# Side-chain substitutions in a minibinder against a DUF86 protein

The target was a DUF86 domain-containing protein from Cytophagales.

Target sequence: MTPGEDLVHLQNIAQNILEIEGYLQEVDDYDNFTTDEADRAMIYDLLGQIGVAASLLSDDFKNQYEEIDFRVLESLRNAAYNEEMEIYHHPVWHIISKDLPYIREKIFDVKTKLEEQMDIEGGNTI

Starting binder: MTEREKALERIKELSKEIQALLEKVDEDETEKSRAFVQKAYVKIITIGAGWKLGELSNDEAIEALENVIEAIKEVIEAL

Predicted starting complex, target first:
């Protein structure tokens, strides 16, 4: 797995985070989250996509960027299977409303570091 | 009531207890407690998927949630 392939997966994670944050700018109330079935289904799907993208990252990449708990991210792929069960709406809401800002910060920082690393490797002939 | 329906009722009870316990951990407001709460909620989601997909039996899902409760109680005692 090359760093370029890892960057694509990381970009997908970042994009899905931004879409969830866009939703939260308009919906900041748990009750609305629980009652709006279409938007809730979208959130569960976006979390699932984050988990799938995280599972595609190389072992070398995951070992290099230990500040991210990739096992937690990979487990989010399970969210899509729980959308129909009300008992999981609170865990999901906590993740998107309380945890996501910290996850975002780490993902974007690592994305910047990987982009810089690839520029060095691609541009350095010395 | 079917065995699956009985299991769902038990899972609901355990999930409510877990939520109440995790709210206590959240009160600590440290990065360590936040990380623990995040991992616990993700674990609950993972157990739920395993149960729905038939990868976990009723008893296995219930036992997994009970283990989560015990882990949370240990964290609370350490606060």
């Amino acid at each position: 797995m090359t760093p370029g392939e890892d960057l694509v997966h990381l970009q997908n994670i970042a994009q899905n985070i931004l879409e969830i944050e866009g939703y939260l700018q308009e919906v900041d109330d748990y009750d609305n989250f629980t009652t709006d079935e279409a938007d809730r289904a979208m959130i569960y799907d976006l979390l699932g996509q984050i988990g799938v993208a995280a599972s595609l990252l190389s072992d070398d990449f995951k070992n290099q960027y230990e500040e991210i708990d990739f096992r937690v991210l990979e487990s989010l792929r399970n969210a899509a299977y729980n959308e129909e069960m009300e008992i999981y709406h609170h865990p999901v809401w906590h993740i998107i409303s309380k945890d996501l800002p910290y996850i975002r910060e780490k993902i974007f920082d690592v994305k910047t570091k990987l982009e810089e690393q690839m520029d060095i490797e691609g541009g350095n002939t010395i | 009531m079917t065995e699956r329906e009985k299991a769902l009722e038990r899972i609901k009870e355990l999930s409510k207890e877990i939520q109440a316990l995790l709210e206590k951990v959240d009160e600590d407001e440290t990065e360590k407690s936040r990380a623990f709460v995040q991992k616990a909620y993700v674990k609950i989601i993972t157990i739920g998927a395993g149960w729905k997909l038939g990868e976990l039996s009723n008893d296995e899902a219930i036992e997994a949630l009970e283990n989560v409760i015990e882990a949370i109680k240990e964290v609370i005692e350490a606060l």

Every structure and effect on binding described here was computed, and none was measured experimentally.

## 1. Leu8Met

The predicted binding outlook for Leu8Met was neutral. In the binder's first helix, Leu8 had only grazed target Met85, whereas the flexible methionine settled against it. The closer contact brought no evident benefit, and leucine stayed.

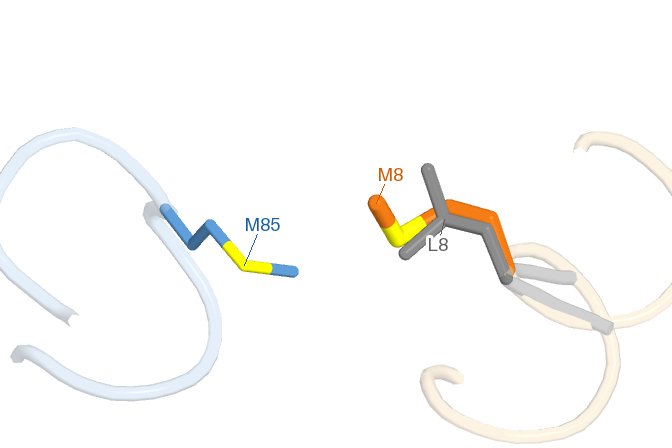
Leu8Met beside target Met85, with the old side chain in gray, the new one in orange and target residues in blue. Each close-up shows one of several predicted models, with close polar atoms joined by dashes; only those that persist from model to model count as bonds in the text.

## 2. Val42Tyr

Against the target, the Val42Tyr mutant was predicted to perform far worse than the parent sequence. Valine, in the binder's second helix, had rested on target Val72 and Ser75. Tyrosine kept Val72 and reached Leu76 and Ile95, but binder Asp26 lost its hydrogen bond to target His94, and packing by binder Gln38 and Thr46 suffered. The ring was probably too bulky to let the helix sit properly.

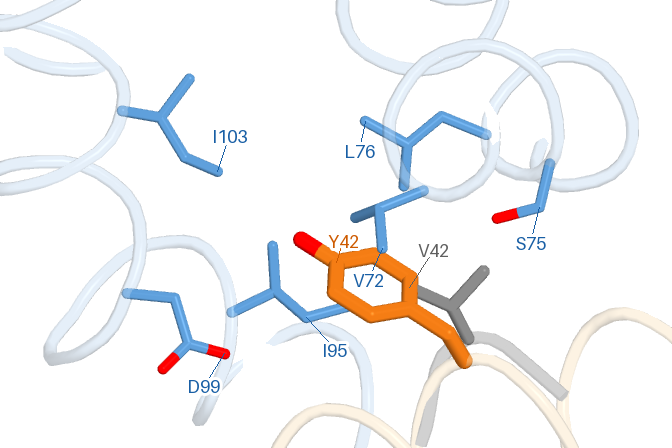
Val42Tyr among target Val72, Ser75, Leu76 and Ile95.

## 3. Ile45Leu

For the binder carrying Ile45Leu, modelled association was on par with the parent sequence. This second-helix side chain traded target Asn78, Ala79 and Pro91 for Asn82, Tyr88 and Val92, while its backbone still hydrogen-bonded to Asn82. The site seemed to accept either branched hydrophobic shape, and isoleucine was retained.

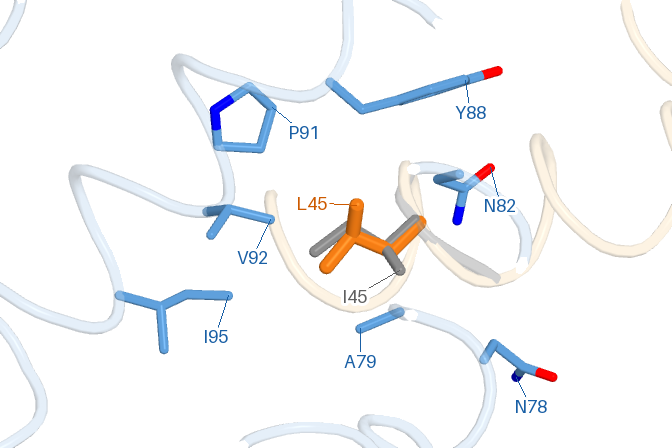
Ile45Leu with target Asn78, Ala79, Asn82, Tyr88, Pro91 and Val92.

## 4. Ala49Gly

Ala49Gly was worth a look because it impaired predicted binding. Alanine, further along the second helix, had nestled against target Asn78 and Tyr81, with a backbone hydrogen bond to Asn82. In the mutant, the backbones of binder Gly48 and Gly49 bonded to target Tyr88 instead, and the binder's Asp26 bond to His94 disappeared. Removing the methyl group likely cost both a snug fit and some helix stability.

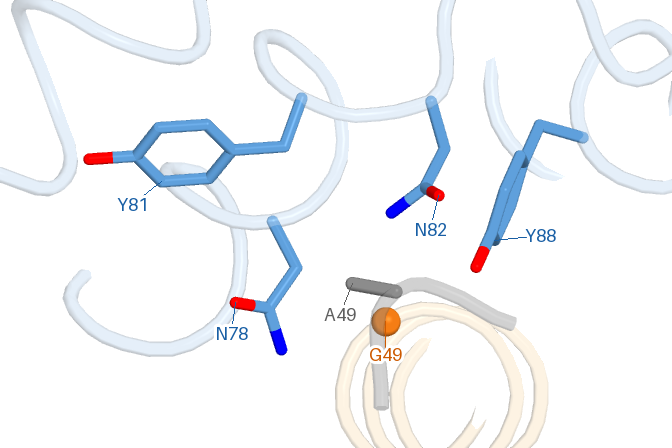
Ala49Gly near target Asn78, Tyr81, Asn82 and Tyr88.

## 5. Arg34Tyr and Tyr41Ser

The computed effect of Arg34Tyr with Tyr41Ser on binding was negative. Both sat in the second helix, where Arg34 had leaned on target Tyr102; its replacement only brushed His94 and Lys98. Binder Tyr41 had covered target His90, Pro91 and His94 and hydrogen-bonded to His90, while serine touched just Pro91 and Ile95. The salt bridge from binder Lys39 to target Asp69 also went. Either substitution could have caused the decline.

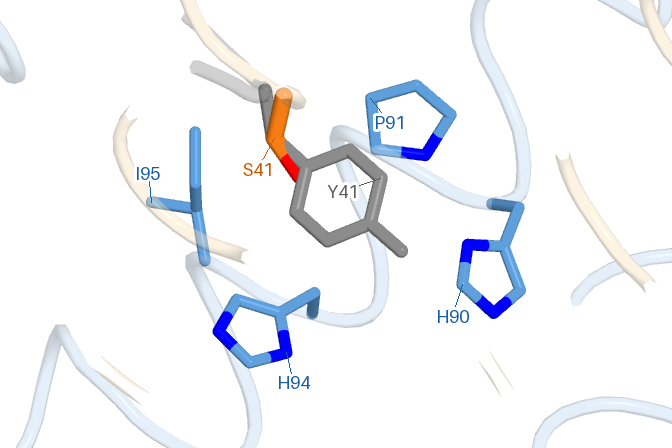
Tyr41Ser beside target His90, Pro91, His94 and Ile95.

## 6. Arg34Pro

The Arg34Pro mutant showed reduced binding in the prediction. Proline gave up the contact with target Tyr102 and scarcely reached Asp99, and binder Tyr41 no longer lay against target His90. Losing arginine's long side chain may have mattered, as may proline's tendency to disturb a helix.

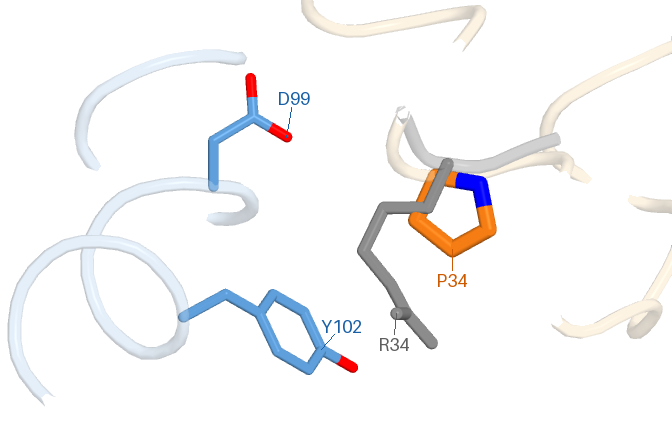
Arg34Pro with target Asp99 and Tyr102.

## 7. Tyr41Phe and Gly50Ala

With Tyr41Phe and Gly50Ala together, the predicted outlook was strongly negative. Phenylalanine stayed on target Pro91 and His94 but, lacking the hydroxyl, lost the hydrogen bond to His90 along with the packing there. Binder position 50, also in the second helix, made no lasting target contact as either residue, yet neighbouring Ala49 lost its backbone bond to target Asn82. The added methyl might have disturbed the binder's own packing, but the two effects could not be separated.

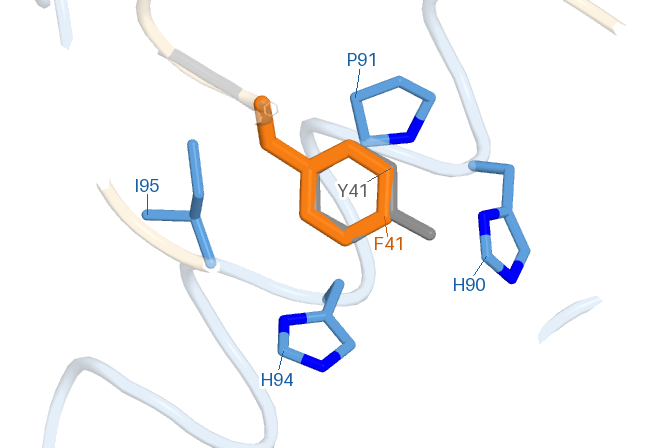
Tyr41Phe against target His90, Pro91 and His94.

## 8. Lys16Arg and Ile44Asp

The mutant combining Lys16Arg and Ile44Asp was predicted to perform better than the parent sequence. In the first helix, arginine reached target Ile87, which lysine had not steadily touched. In the second, aspartate lay against target Tyr88 as isoleucine had. Binder Gln19 gained a hydrogen bond to the target's Ile87 backbone and contact with Pro91, although binder Tyr41 let go of His90. Closer engagement of the first helix may have explained the gain, but neither substitution was tested alone. Both entered the parent sequence.

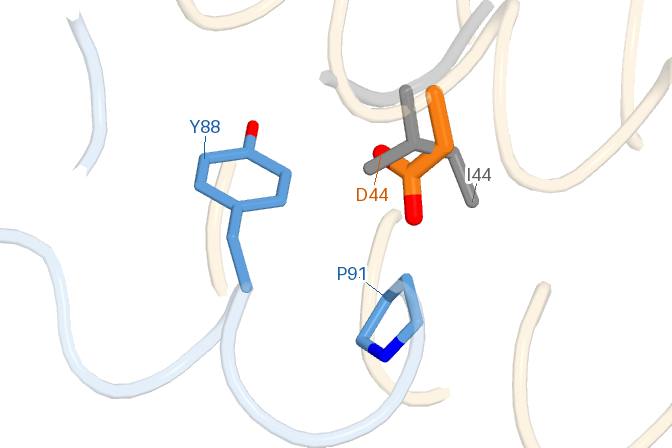
Ile44Asp beside target Tyr88 and Pro91.

## 9. Gln38Phe

For the binder carrying Gln38Phe, computed association was favored over the parent sequence. Glutamine, in the second helix, had touched target Val72 and Asp99. Phenylalanine kept both and added Leu73, Ile95 and Ile103, a hydrophobic patch that plausibly suited a ring better than a polar amide. Binder Glu31 also formed a salt bridge with target Lys106, while binder Ile45 and Thr46 lost hold of Asn78. Phe38 was carried forward.

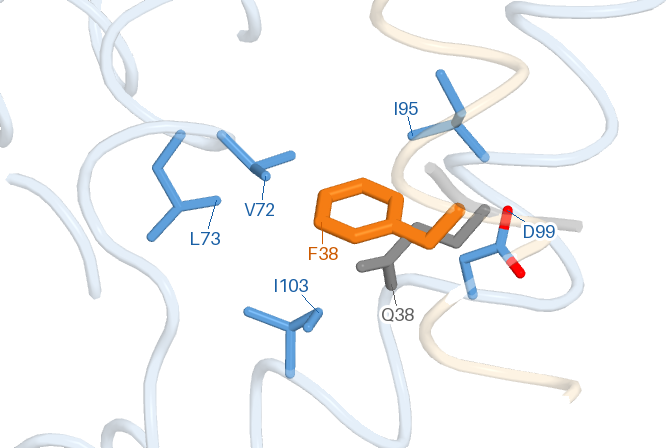
Gln38Phe among target Val72, Leu73, Ile95, Asp99 and Ile103.

## 10. Tyr41Met

Tyr41Met merited attention because it weakened modelled binding. Methionine met the same target residues as tyrosine now did, namely Pro91, His94 and Ile95, so the contacts offered little explanation. A flat, rigid ring may simply have covered that surface better than a flexible chain. Tyrosine stayed.

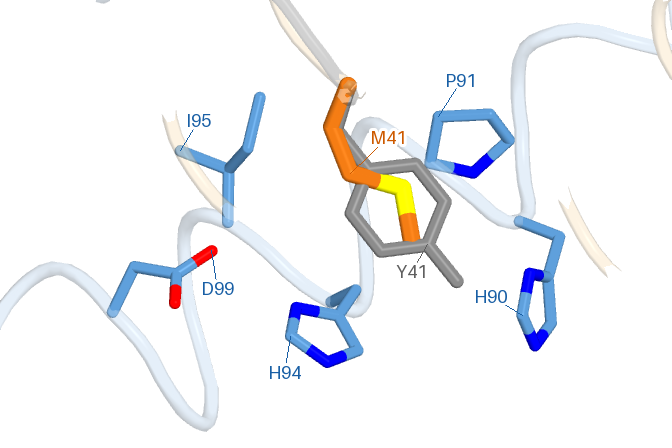
Tyr41Met against target Pro91, His94 and Ile95.

## 11. Val42Tyr and Ala49Thr

The predicted effect of Val42Tyr plus Ala49Thr was strongly negative. Tyrosine kept target Val72 but exchanged Leu76 for Ser75, while binder Phe38 lost target Leu73 and binder Tyr41 lost Ile95. Threonine added contact with target Tyr81 and a hydrogen bond to the Asn78 backbone. Given the earlier Val42Tyr result, crowding at position 42 was the likelier cause, although threonine's own effect remained unknown.

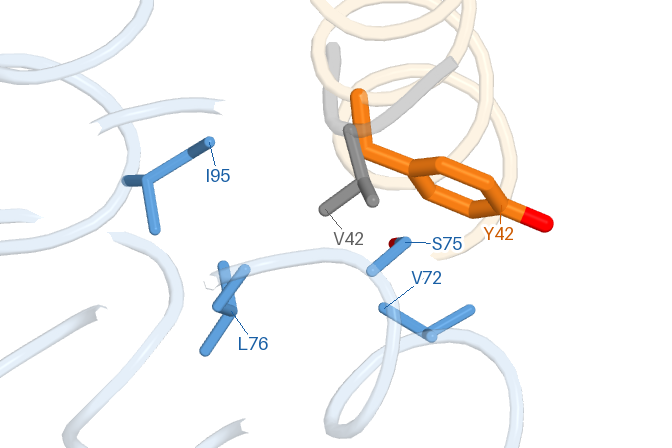
Val42Tyr with target Val72, Ser75, Leu76 and Ile95.

## 12. Lys52Ile

The Lys52Ile mutant showed improved predicted binding. Near the end of the second helix, lysine had made a salt bridge with target Glu84 and a hydrogen bond to the Tyr81 backbone. Isoleucine gave these up to lie against Tyr81 and Met85. Binder Leu8 and Lys12 also closed onto Met85, and binder Ile45 took over target Tyr88 from Asp44. A small hydrophobic cluster was apparently worth more than polar bonds competing with water, and Ile52 joined the parent sequence.

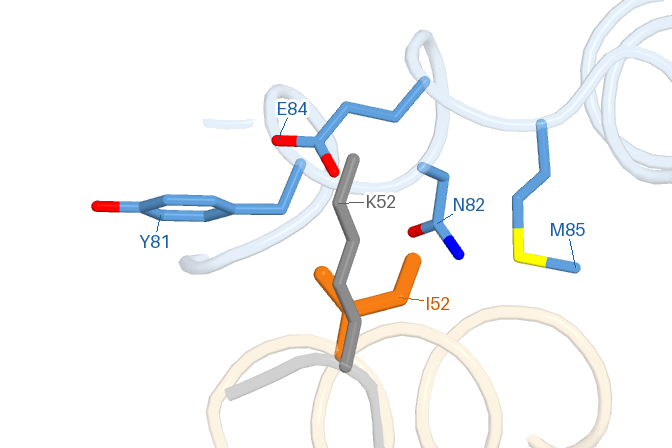
Lys52Ile near target Tyr81, Glu84 and Met85.

## 13. Gln19Glu

Gln19Glu had a neutral outlook for predicted binding. In the first helix, glutamate preserved glutamine's hydrogen bond and packing with target His90. It lost Pro91 and the bond to the Ile87 backbone, consistent with a carboxylate having no hydrogen to donate. Those contacts seemed dispensable, though glutamine was kept.

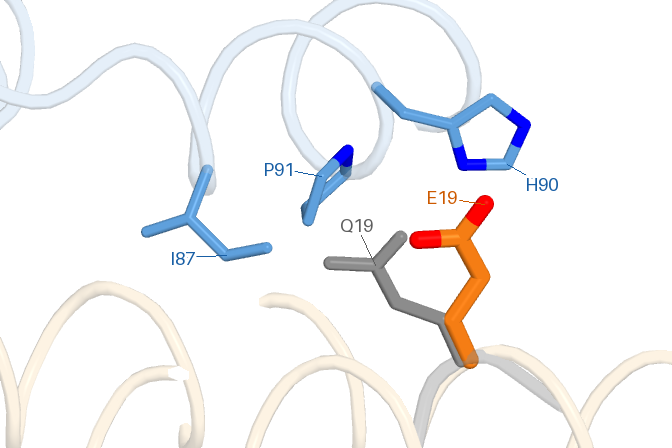
Gln19Glu beside target Ile87, His90 and Pro91.

## 14. Ser15Lys and Leu53Ala

The mutant with Ser15Lys and Leu53Ala was predicted to fare far worse than the parent sequence. In the first helix, serine had only skimmed target Ile87 and Tyr88. Lysine pressed against Ile87, while binder Arg16 and Gln19 lost their contacts with it. In the second helix, Leu53 had covered target Asn78 and Tyr81, which alanine was too short to reach. Crowding at one site, lost packing at the other, or both could have been responsible.

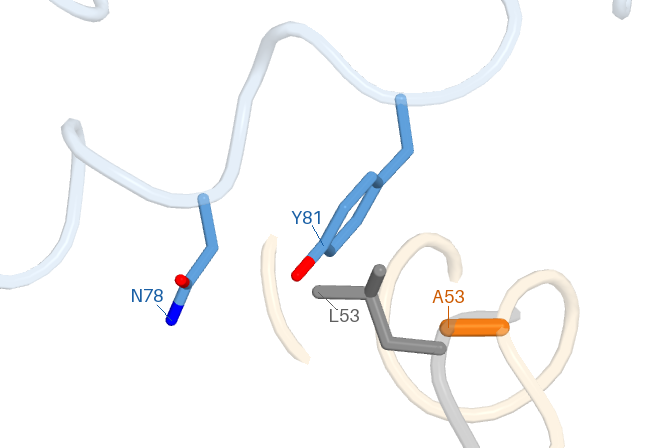
Leu53Ala with target Asn78 and Tyr81.

## 15. Leu8Ala

With Leu8Ala, modelled association was on par with the parent sequence. Alanine largely withdrew from target Met85, but binder Trp51 picked up that contact, perhaps compensating. As with the earlier methionine, position 8 appeared tolerant, and leucine remained.

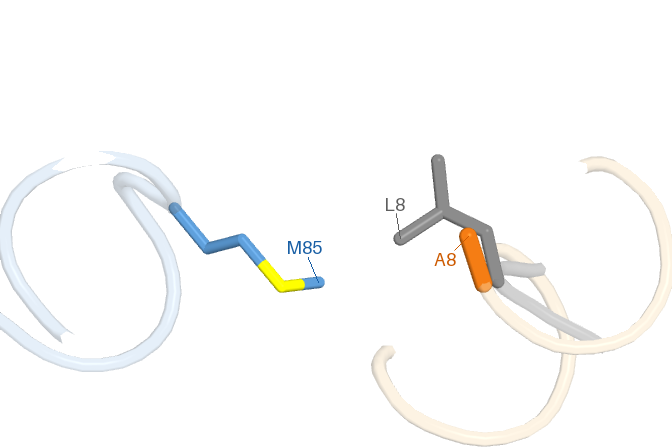
Leu8Ala beside target Met85.

## 16. Glu55Leu

Glu55Leu was informative in that it left predicted binding about the same. This residue, in the loop after the binder's second helix, hardly met target Asn78 as either glutamate or leucine. A hydrophobic side chain probably had little to bury there, and the substitution was not kept.

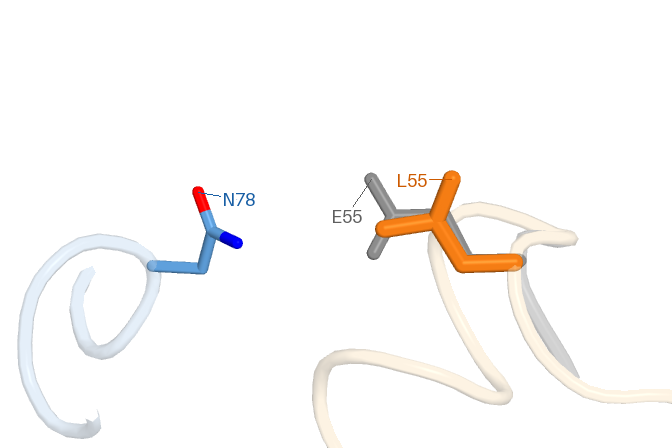
Glu55Leu near target Asn78.

## The final design and what the target wanted

The best design carried Lys16Arg, Gln38Phe, Ile44Asp and Lys52Ile. It was predicted to bind far better than the starting binder, with a confidently modelled interface.

Final binder: MTEREKALERIKELSREIQALLEKVDEDETEKSRAFVFKAYVKDITIGAGWILGELSNDEAIEALENVIEAIKEVIEAL

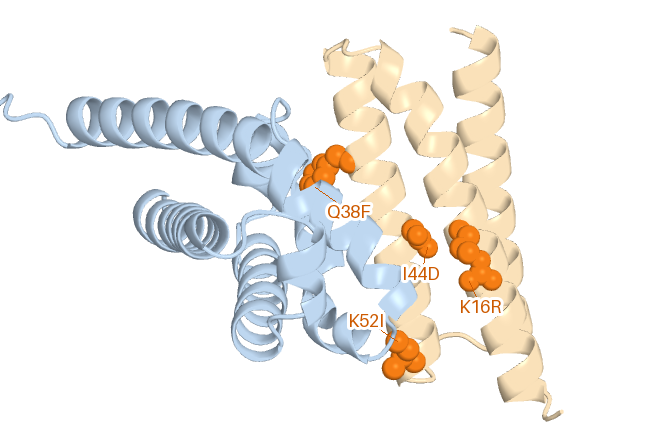
The final complex, with the target in pale blue, the binder in pale orange and side chains that differ from the start as orange spheres.

The predictions favored a second helix presenting hydrophobic side chains of well-matched size. The clearest gains came from binder Phe38 in the target patch of Val72, Leu73, Ile95 and Ile103, and from binder Ile52 against target Tyr81 and Met85. Between them, the models preferred tyrosine at 41 over target Pro91 and His94, compact valine at 42, and alanine rather than glycine at 49. Position 45 took isoleucine or leucine.

Around that core, binder Arg34 lay on target Tyr102, binder Asp26 hydrogen-bonded to His94, and binder Glu31 paired with Lys106. Arg16 and Asp44 were supported only as a pair, and the case for keeping Ser15, Gly50 and Leu53 also rested on double mutants. Binder positions 8, 19 and 55 tolerated the replacements tried.

The predictions argued against a bulky ring at 42, proline at 34 and giving up tyrosine at 41. They also discouraged chasing contacts for their own sake, since a larger side chain could reach new target residues while loosening the rest of the interface.